The site on the UPF0102 protein DFJ65_1685, from Dermacoccaceae, poses a problem of mixed chemistry. Aliphatic and aromatic side chains from its strands, helices and loops lie alongside acidic and basic loop residues, so a binder has to cover a greasy surface while accommodating charges of both signs.

The target sequence is: MDEEMTRHRRSLGAQGEEIAADYLRSLDWSLLERNWRCNEGELDMIAYDCETGAVVAVEVKTRNTAHFGRPVEHVGQDKIDRVHRLVRRWLYEQGLFAREVRVDLIGIVLVDDAVVDLEHLRDIA

The starting design, a 67-residue minibinder, is: QEEELEEALKELREILEELEEMLEETKDKGDKAEIMVAIFKVLDAIAEVRKLIREVRRRRRRRRRRR

In silico complex, binder last:
């Protein structure tokens, strides 16, 4: 039997994104887009923060161990800059105007399919 | 009144859910774009109503302190 014994098993990244989506919904944010792709890259999530009225690109980092410290510590500035460009491109393609645009990072640590840690860093750029 | 604002918020959330369902069911790219614009307007209204609720609550706290 291989490591994919059941059809409902999801990749670590997909599990993390579902956890992040549930977390954002618990904040009463609306998810506008998931796994958006264009020829310059991709975005994990785009959400609307109803408390601030901001459109937020949310990048999700998930690990199944704490070997390398917190998941959020390994996000480079080049990635953050690309995410900023991509969310503005997404807005343009939708014909939307946002009063504020942000990039947030959600770091998740899963151990044995249980959430051990969740960290939400707002406005990382 | 705070109670009326809370009811407006509930109604806006219901409209949002309906629009989100329409977006998922709609295949035409032009129609999807129009639905997304409508969603965005509703989200802006929700944000404004939430702001008003906070202001009403803040004013009530100030009045209680003065009594």
């Amino acid at each position: 039997m291989d490591e994919e014994m059941t059809r409902h098993r999801r990749s670590l990244g997909a599990q993390g994104e579902e956890i992040a989506a549930d977390y954002l919904r618990s904040l009463d944010w609306s998810l506008l887009e998931r796994n958006w792709r264009c020829n310059e890259g991709e975005l994990d999530m785009i959400a609307y923060d109803c408390e601030t009225g901001a459109v937020v690109a949310v990048e999700v980092k998930t690990r199944n161990t704490a070997h390398f410290g917190r998941p959020v510590e390994h996000v480079g500035q080049d990635k953050i800059d690309r995410v900023h460009r991509l969310v503005r491109r997404w807005l343009y393609e939708q014909g939307l105007f946002a009063r504020e645009v942000r990039v947030d990072l959600i770091g998740i640590v899963l151990v044995d399919d249980a959430v051990v840690d969740l960290e939400h860093l707002r406005d990382i750029a | 009144q705070e109670e009326e604002l809370e009811e407006a918020l509930k109604e806006l959330r219901e409209i949002l859910e309906e629009l989100e369902e329409m977006l998922e069911e709609t295949k035409d790219k032009g129609d999807k774009a129009e639905i997304m614009v409508a969603i965005f307007k509703v989200l802006d209204a929700i944000a404004e109503v939430r702001k008003l609720i906070r202001e009403v609550r803040r004013r009530r706290r100030r009045r209680r302190r003065r009594r």

The binder's second helix makes most of the initial contacts. Its Met36, Phe40 and Leu43 lie across a surface formed by target Ser30, Leu32, Tyr48, Val55 and Leu96, and its Ile46 and Ala47 rest on target Cys50. Binder Asp44 hydrogen-bonds to target Tyr48, while binder Arg13, Arg50 and Arg54 pair with the target's acidic Asp28 and Glu51.

All structures and changes in binding here come from computation, not experiment. Each mutant is compared with the parent, meaning the best design up to that point.

With Asp44→Leu, the predicted affinity of the binder for the target falls sharply. The parent's aspartate hydrogen-bonds to target Tyr48, whereas the mutant cannot be placed on the target with confidence. Leucine is similar in size but cannot accept a hydrogen bond, which suggests that this position needs a polar partner for the tyrosine. Asp44 stays.

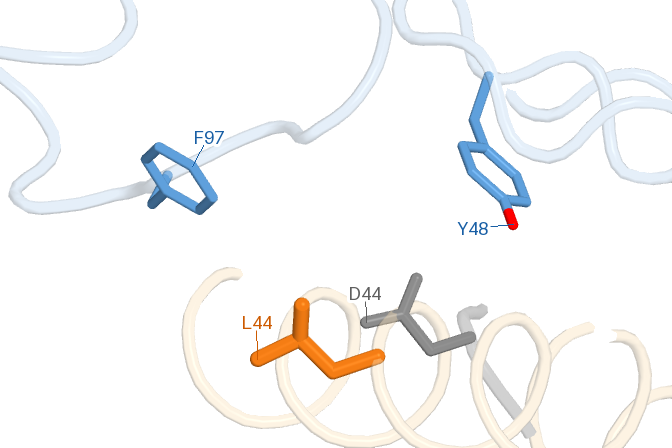
Asp44→Leu beside target Tyr48 and Phe97, with the old side chain in gray, the new one in orange and target residues in blue. These views use one predicted model apiece and draw its polar contacts as dashes; only those that persist from model to model count as bonds in the text.

What Ala47→Met does to modelled binding is strengthen it. Alanine touches only target Cys50, while methionine keeps that contact and extends to Gly53. Further along the helix, binder Met36 picks up target Trp90. A flexible, nonpolar side chain can settle against the backbone that a glycine leaves exposed, and the added packing may explain the gain. This mutant becomes the parent.

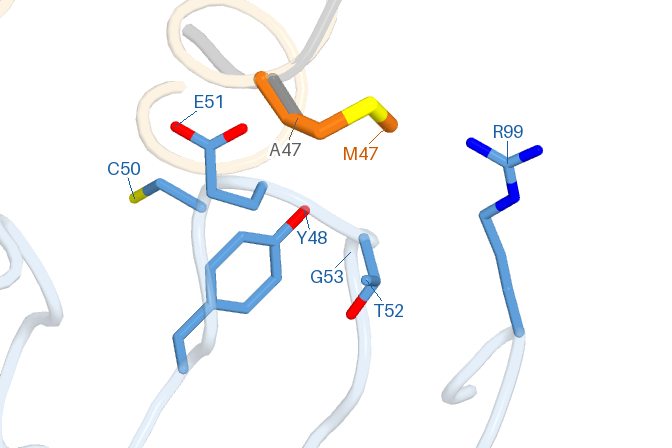
Ala47→Met with target Tyr48, Cys50, Glu51, Thr52, Gly53 and Arg99.

Introducing Glu20→Met, on the first helix, is predicted to raise binding. The glutamate hydrogen-bonds to target Ser30, and the methionine merely grazes Ser30, Leu31 and Leu32. Such light contact hardly accounts for the improvement, though removing a charge from the edge of a hydrophobic surface may lower the cost of shedding water. Met20 joins Met47 in the parent.

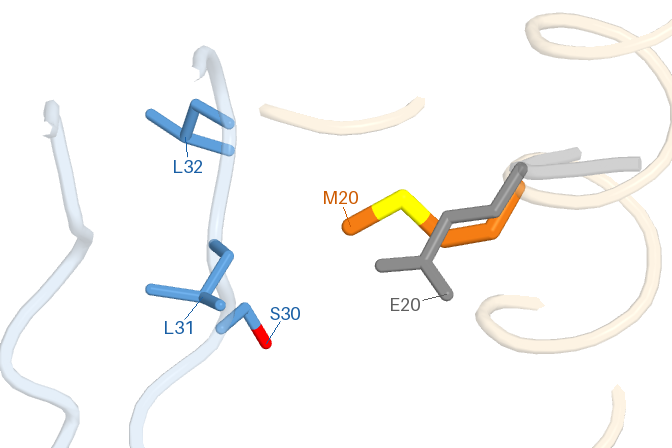
Glu20→Met next to target Ser30, Leu31 and Leu32.

For the Arg50→Tyr mutant, binding is expected to decrease relative to the parent. The arginine forms salt bridges with target Asp28 and Glu51 and leans on Cys50. Tyrosine finds no lasting contact, and binder Arg54 also loses its bridge to Glu51. A neutral ring appears to be a poor substitute for a positive charge among these acidic loop residues, and Arg50 is retained.

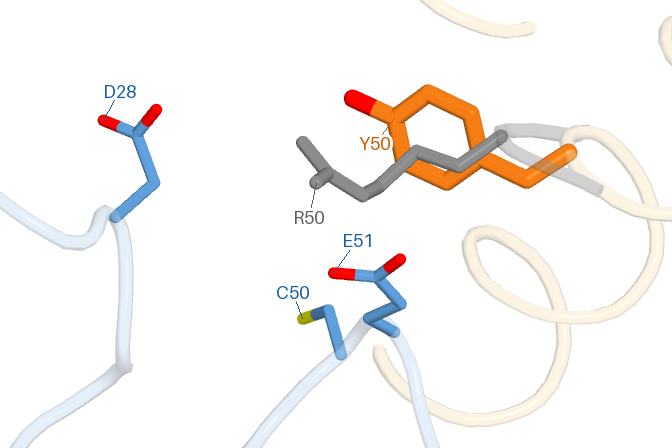
Arg50→Tyr with target Asp28, Cys50 and Glu51.

With Ala33→Arg, Met36→Lys and Phe40→Met together, predicted affinity falls. Arg33 packs against target Gln94, which alanine only brushes. Lys36 pairs with target Glu33, hydrogen-bonds to Gln94 and keeps Leu96, but gives up methionine's contacts with Leu32 and Trp90. Met40 also lets go of target Leu32. Elsewhere, binder Val37 gains target Leu96 and binder Met47 loses target Cys50. The new polar contacts seem not to repay the lost hydrophobic packing, although no single mutation can be blamed. None is kept.

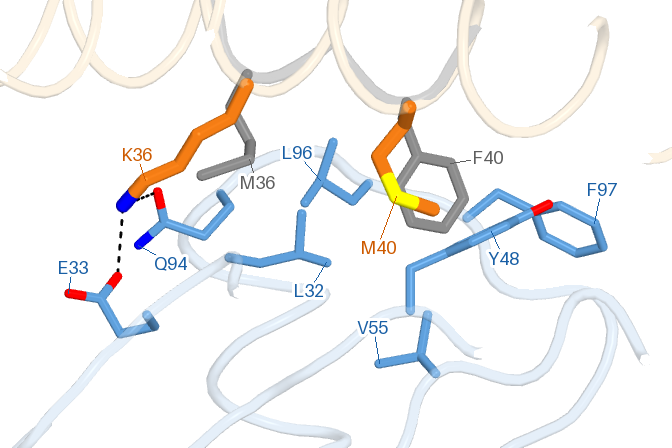
Phe40→Met and Met36→Lys among target Leu32, Glu33, Tyr48, Val55, Gln94, Leu96 and Phe97.

The combined effect of Leu43→Phe, Met47→Arg and Glu48→Met is to weaken modelled binding greatly. Phe43 adds target Leu32 to leucine's contacts with Ser30 and Tyr48. Arg47, however, leaves target Cys50 and Gly53 and brings its positive charge close to target Arg99, while Met48 drops the salt bridge that binder Glu48 makes with that arginine.

Binder Asp44, which in this parent also pairs with Arg99, loses both that bridge and its hydrogen bond to target Tyr48, and binder Phe40 slips off the tyrosine too. Some new packing by binder Met20 and Phe40 does not compensate. Replacing attraction with repulsion around Arg99 is a plausible cause, and the parent stands.

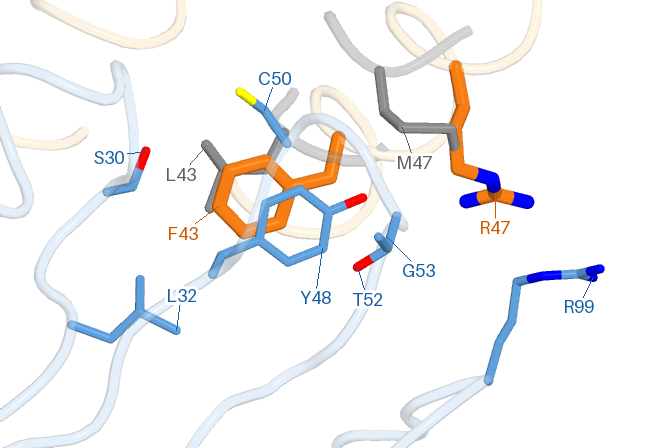
Met47→Arg and Leu43→Phe with target Ser30, Leu32, Tyr48, Cys50, Thr52, Gly53 and Arg99.

Introducing Val37→His, Phe40→Ile and Asp44→Ser is predicted to lower binding severely. In the parent, Val37 skims target Gln94, Gly95 and Leu96, Phe40 sits among Leu32, Tyr48, Val55 and Leu96, and Asp44 holds Tyr48 and Arg99. No reliable arrangement emerges for the mutant, which is discarded. Isoleucine has less reach than phenylalanine and serine cannot form a salt bridge, so more than one change could be responsible.

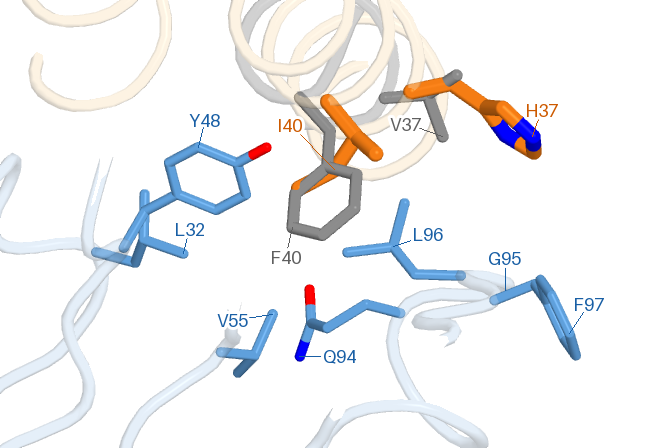
Phe40→Ile and Val37→His with target Leu32, Tyr48, Val55, Gln94, Gly95, Leu96 and Phe97.

In the mutant carrying Arg13→Tyr, Asp44→Glu and Arg50→Tyr, binding is expected to drop far below the parent's. Both arginines that pair with target Asp28 are gone, and the acid facing target Tyr48 and Arg99 is one carbon longer. The binder's position becomes uncertain, and the mutant is set aside. Since Arg50→Tyr is unfavorable alone, this result cannot tell us whether glutamate would serve at position 44.

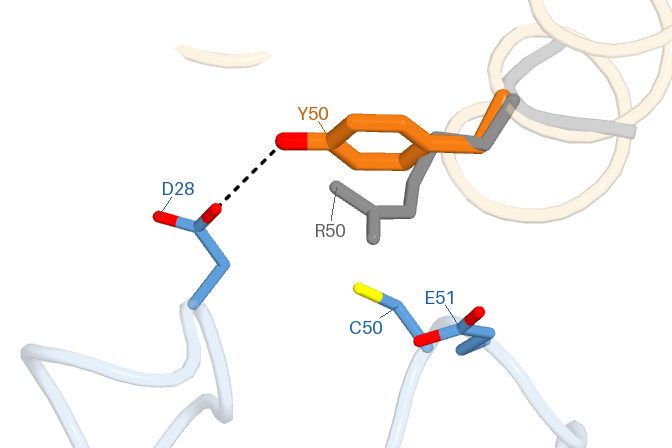
Arg50→Tyr near target Asp28, Cys50 and Glu51.

With Ala33→Leu, Leu43→Arg and Asp44→Lys, predicted affinity falls steeply. Ala33 has only a marginal contact with target Gln94, but Leu43 covers target Ser30 and Tyr48, and Asp44 engages Tyr48 and Arg99. The mutant has no trustworthy bound structure. In the parent's orientation it would put a charge on a packing surface and a lysine opposite Arg99, either of which could be costly. The parent is unchanged.

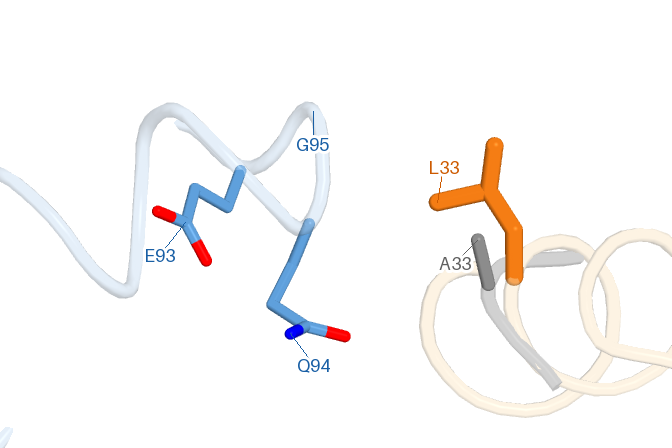
Ala33→Leu, laid onto the parent's pose, with target Glu93, Gln94 and Gly95.

What Phe40→Met does on its own is leave modelled binding about as it is. Methionine keeps target Tyr48 and Leu96 but loses phenylalanine's contacts with Leu32 and Val55. An aromatic ring thus seems dispensable if a flexible hydrophobic side chain takes its place, and the earlier loss with Arg33 and Lys36 is unlikely to stem from Met40 alone. With no clear gain, Phe40 stays.

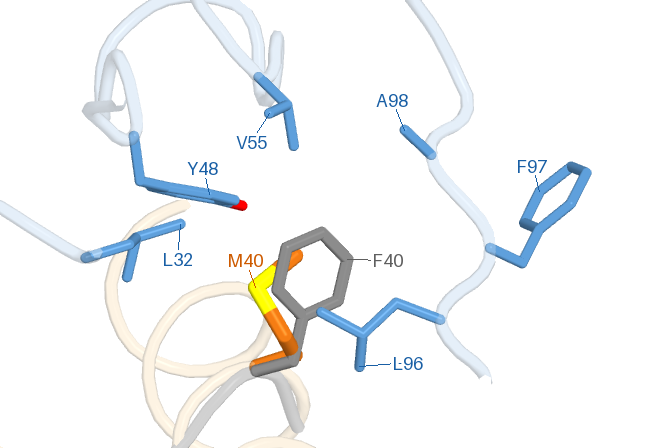
Phe40→Met with target Leu32, Tyr48, Val55, Leu96, Phe97 and Ala98.

Introducing Met36→Leu, Phe40→Trp and Arg50→Phe lowers predicted binding by a wide margin. The parent's Met36 and Phe40 share target Leu32 and Leu96, and its Arg50 bridges Asp28 and Glu51. None of these contacts can be followed in the mutant, whose docking is unreliable. Branched leucine and bulky tryptophan may fit poorly, but the simultaneous loss of the arginine prevents a verdict on either. All are dropped.

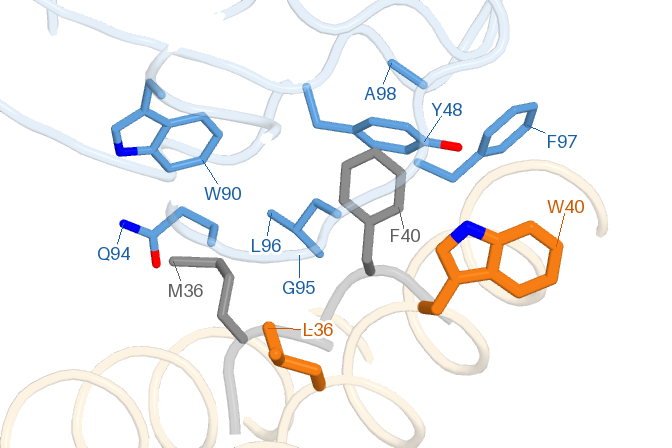
Phe40→Trp and Met36→Leu with target Tyr48, Trp90, Gln94, Gly95, Leu96, Phe97 and Ala98.

For the Glu17→Ala mutant, binding is expected to stay roughly level with the parent. Neither side chain keeps up any contact with the target, so this position on the first helix appears to lie outside the working interface. Glu17 remains.

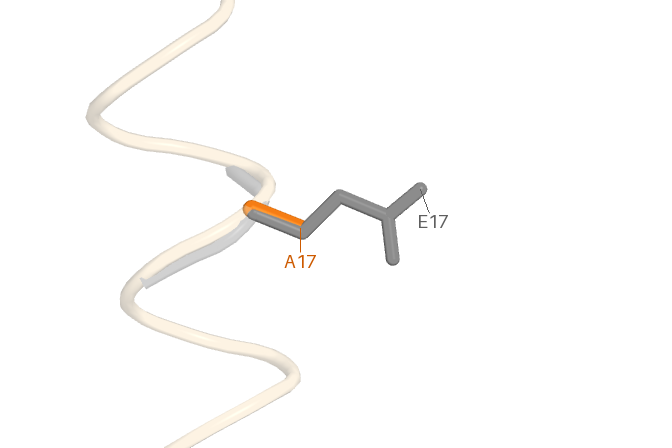
Glu17→Ala, with no target residue near enough to be drawn.

With Asp44→Leu, now in the parent carrying Met20 and Met47, predicted affinity again falls sharply. Here the mutation removes the salt bridge to target Arg99 as well as the hydrogen bond to Tyr48, and once more no dependable complex results. The same outcome in two backgrounds argues that the carboxylate matters, and it is kept.

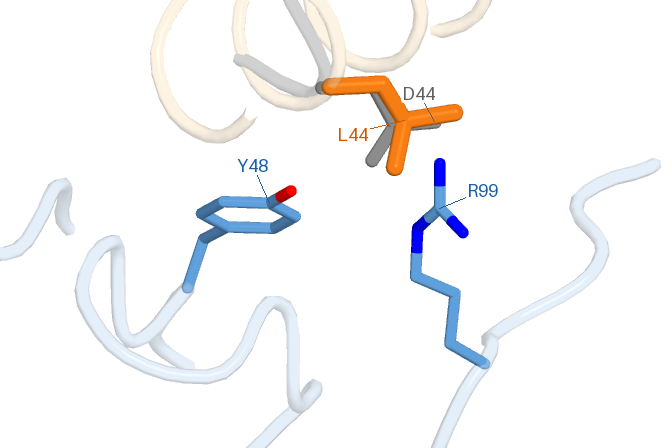
Asp44→Leu, laid onto the parent's pose, with target Tyr48 and Arg99.

What Leu43→Ala does to modelled binding is weaken it greatly. Leucine packs against target Ser30 and Tyr48, and with alanine the binder has no well-defined place on the target. Trimming this side chain while its neighbors stay the same may leave a gap that nothing fills. Leu43 stays in the parent.

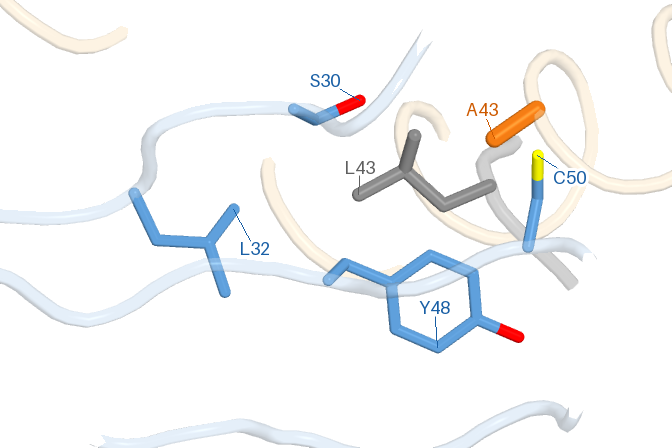
Leu43→Ala with target Ser30, Leu32, Tyr48 and Cys50.

Introducing Arg13→Lys, Met20→Ala and Phe40→Met is predicted to lower binding drastically. The parent's Arg13 pairs with target Asp28, its Met20 lightly touches the strand from Ser30 to Leu32, and its Phe40 covers the hydrophobic patch. The mutant cannot be docked convincingly and is not kept. Because Met40 is tolerated alone, suspicion falls on the changes in the first helix, or on their combination with thinner packing at position 40.

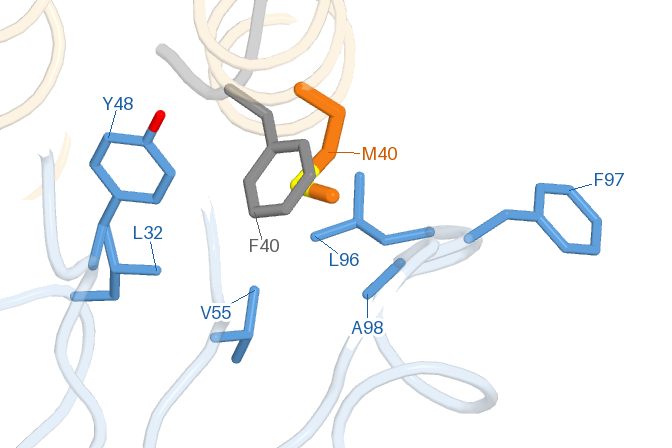
Phe40→Met against target Leu32, Tyr48, Val55, Leu96, Phe97 and Ala98.

In the mutant with Met20→Gln, Leu43→Ser and Met47→Gly, binding is expected to increase over the parent. Gln20 turns methionine's glancing contact into packing on target Ser30 and a hydrogen bond to the backbone of Leu31. Ser43 keeps target Tyr48 and exchanges Ser30 for Cys50. Gly47 gives up methionine's packing on target Cys50, Gly53 and Arg99, and only skims Cys50 and Glu51.

The surrounding contacts shift as well. Binder Leu23, Asp44 and Ile46 gain packing on target Leu32, Tyr48 and Asp28, respectively. Binder Phe40 loses target Val55, binder Glu48 loses Arg99, and binder Arg50 loses Cys50. Shrinking positions 43 and 47 together may let the helices settle differently, with glutamine securing the strand, which could explain why serine is accepted here when alanine alone is not. The gain belongs to the combination, which becomes the parent.

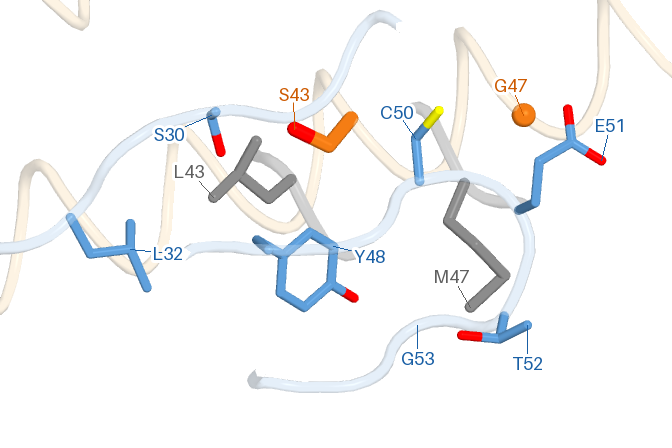
Met47→Gly and Leu43→Ser with target Ser30, Leu32, Tyr48, Cys50, Glu51, Thr52 and Gly53.

With Leu23→Gly, Phe40→Glu and Arg50→Gly, predicted affinity falls a long way. These mutations remove Leu23's packing on target Leu32, put a charge where Phe40 meets Leu32, Tyr48 and Leu96, and abolish Arg50's bridges to Asp28 and Glu51. The added glycines may also loosen the helices. No credible binding mode remains to separate these effects, and the mutant is rejected.

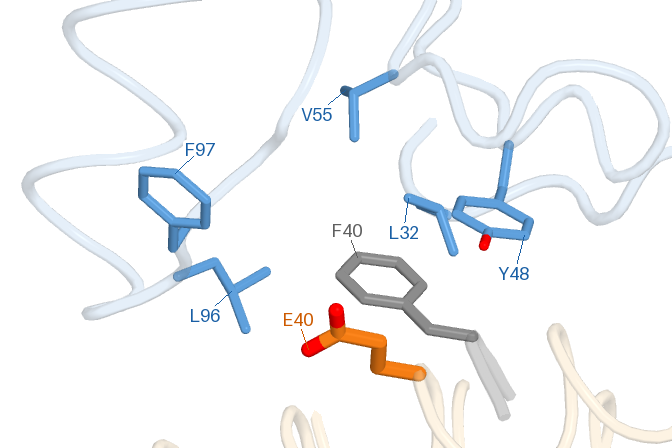
Phe40→Glu with target Leu32, Tyr48, Val55, Leu96 and Phe97.

The best design overall differs from the start by Glu20→Gln, Leu43→Ser and Ala47→Gly. It is predicted to bind far better, with a confidently modelled interface.

Its sequence is: QEEELEEALKELREILEELQEMLEETKDKGDKAEIMVAIFKVSDAIGEVRKLIREVRRRRRRRRRRR

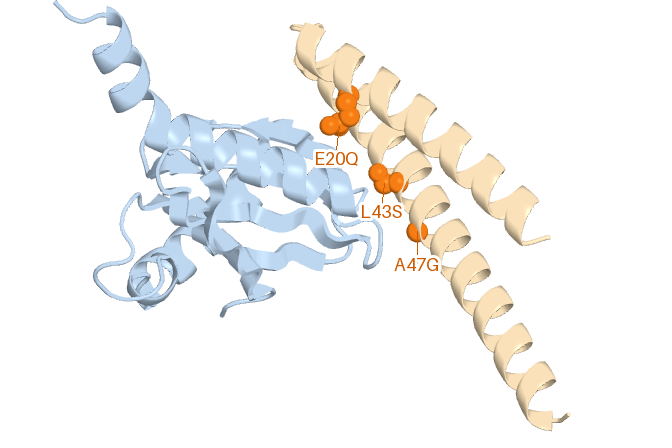
The whole final complex, with the target in pale blue, the binder in pale orange and the side chains that differ from the start as orange spheres.

For this target, the predictions favor a hydrophobic center flanked by matched charges. Binder Met36 and Phe40, helped by Leu23, cover target Leu32, Tyr48, Trp90 and Leu96, and methionine is tolerated at position 40 in the one background where it is tried alone. Binder position 44 favors aspartate, to engage target Tyr48 and Arg99. Position 50 favors arginine, which joins binder Arg13 and Arg54 in pairing with target Asp28 and Glu51.

At the edges, the predictions favor a neutral side chain of some length at binder position 20, with glutamine able to bond to the backbone of target Leu31. Binder Leu16 on target Ser30 and binder Lys29 on the backbone of target Glu93 also make contact, but neither is tested. Positions 43 and 47 are best chosen together: leucine with methionine is favorable, and serine with glycine more so when Gln20 accompanies them.

The changes to avoid are those that remove the acid at position 44, replace Arg50 with an aromatic ring or trim Leu43 to alanine in isolation. On the weaker evidence of combined mutations, the predictions also disfavor charges at positions 36, 40 and 43, and any positive side chain facing target Arg99.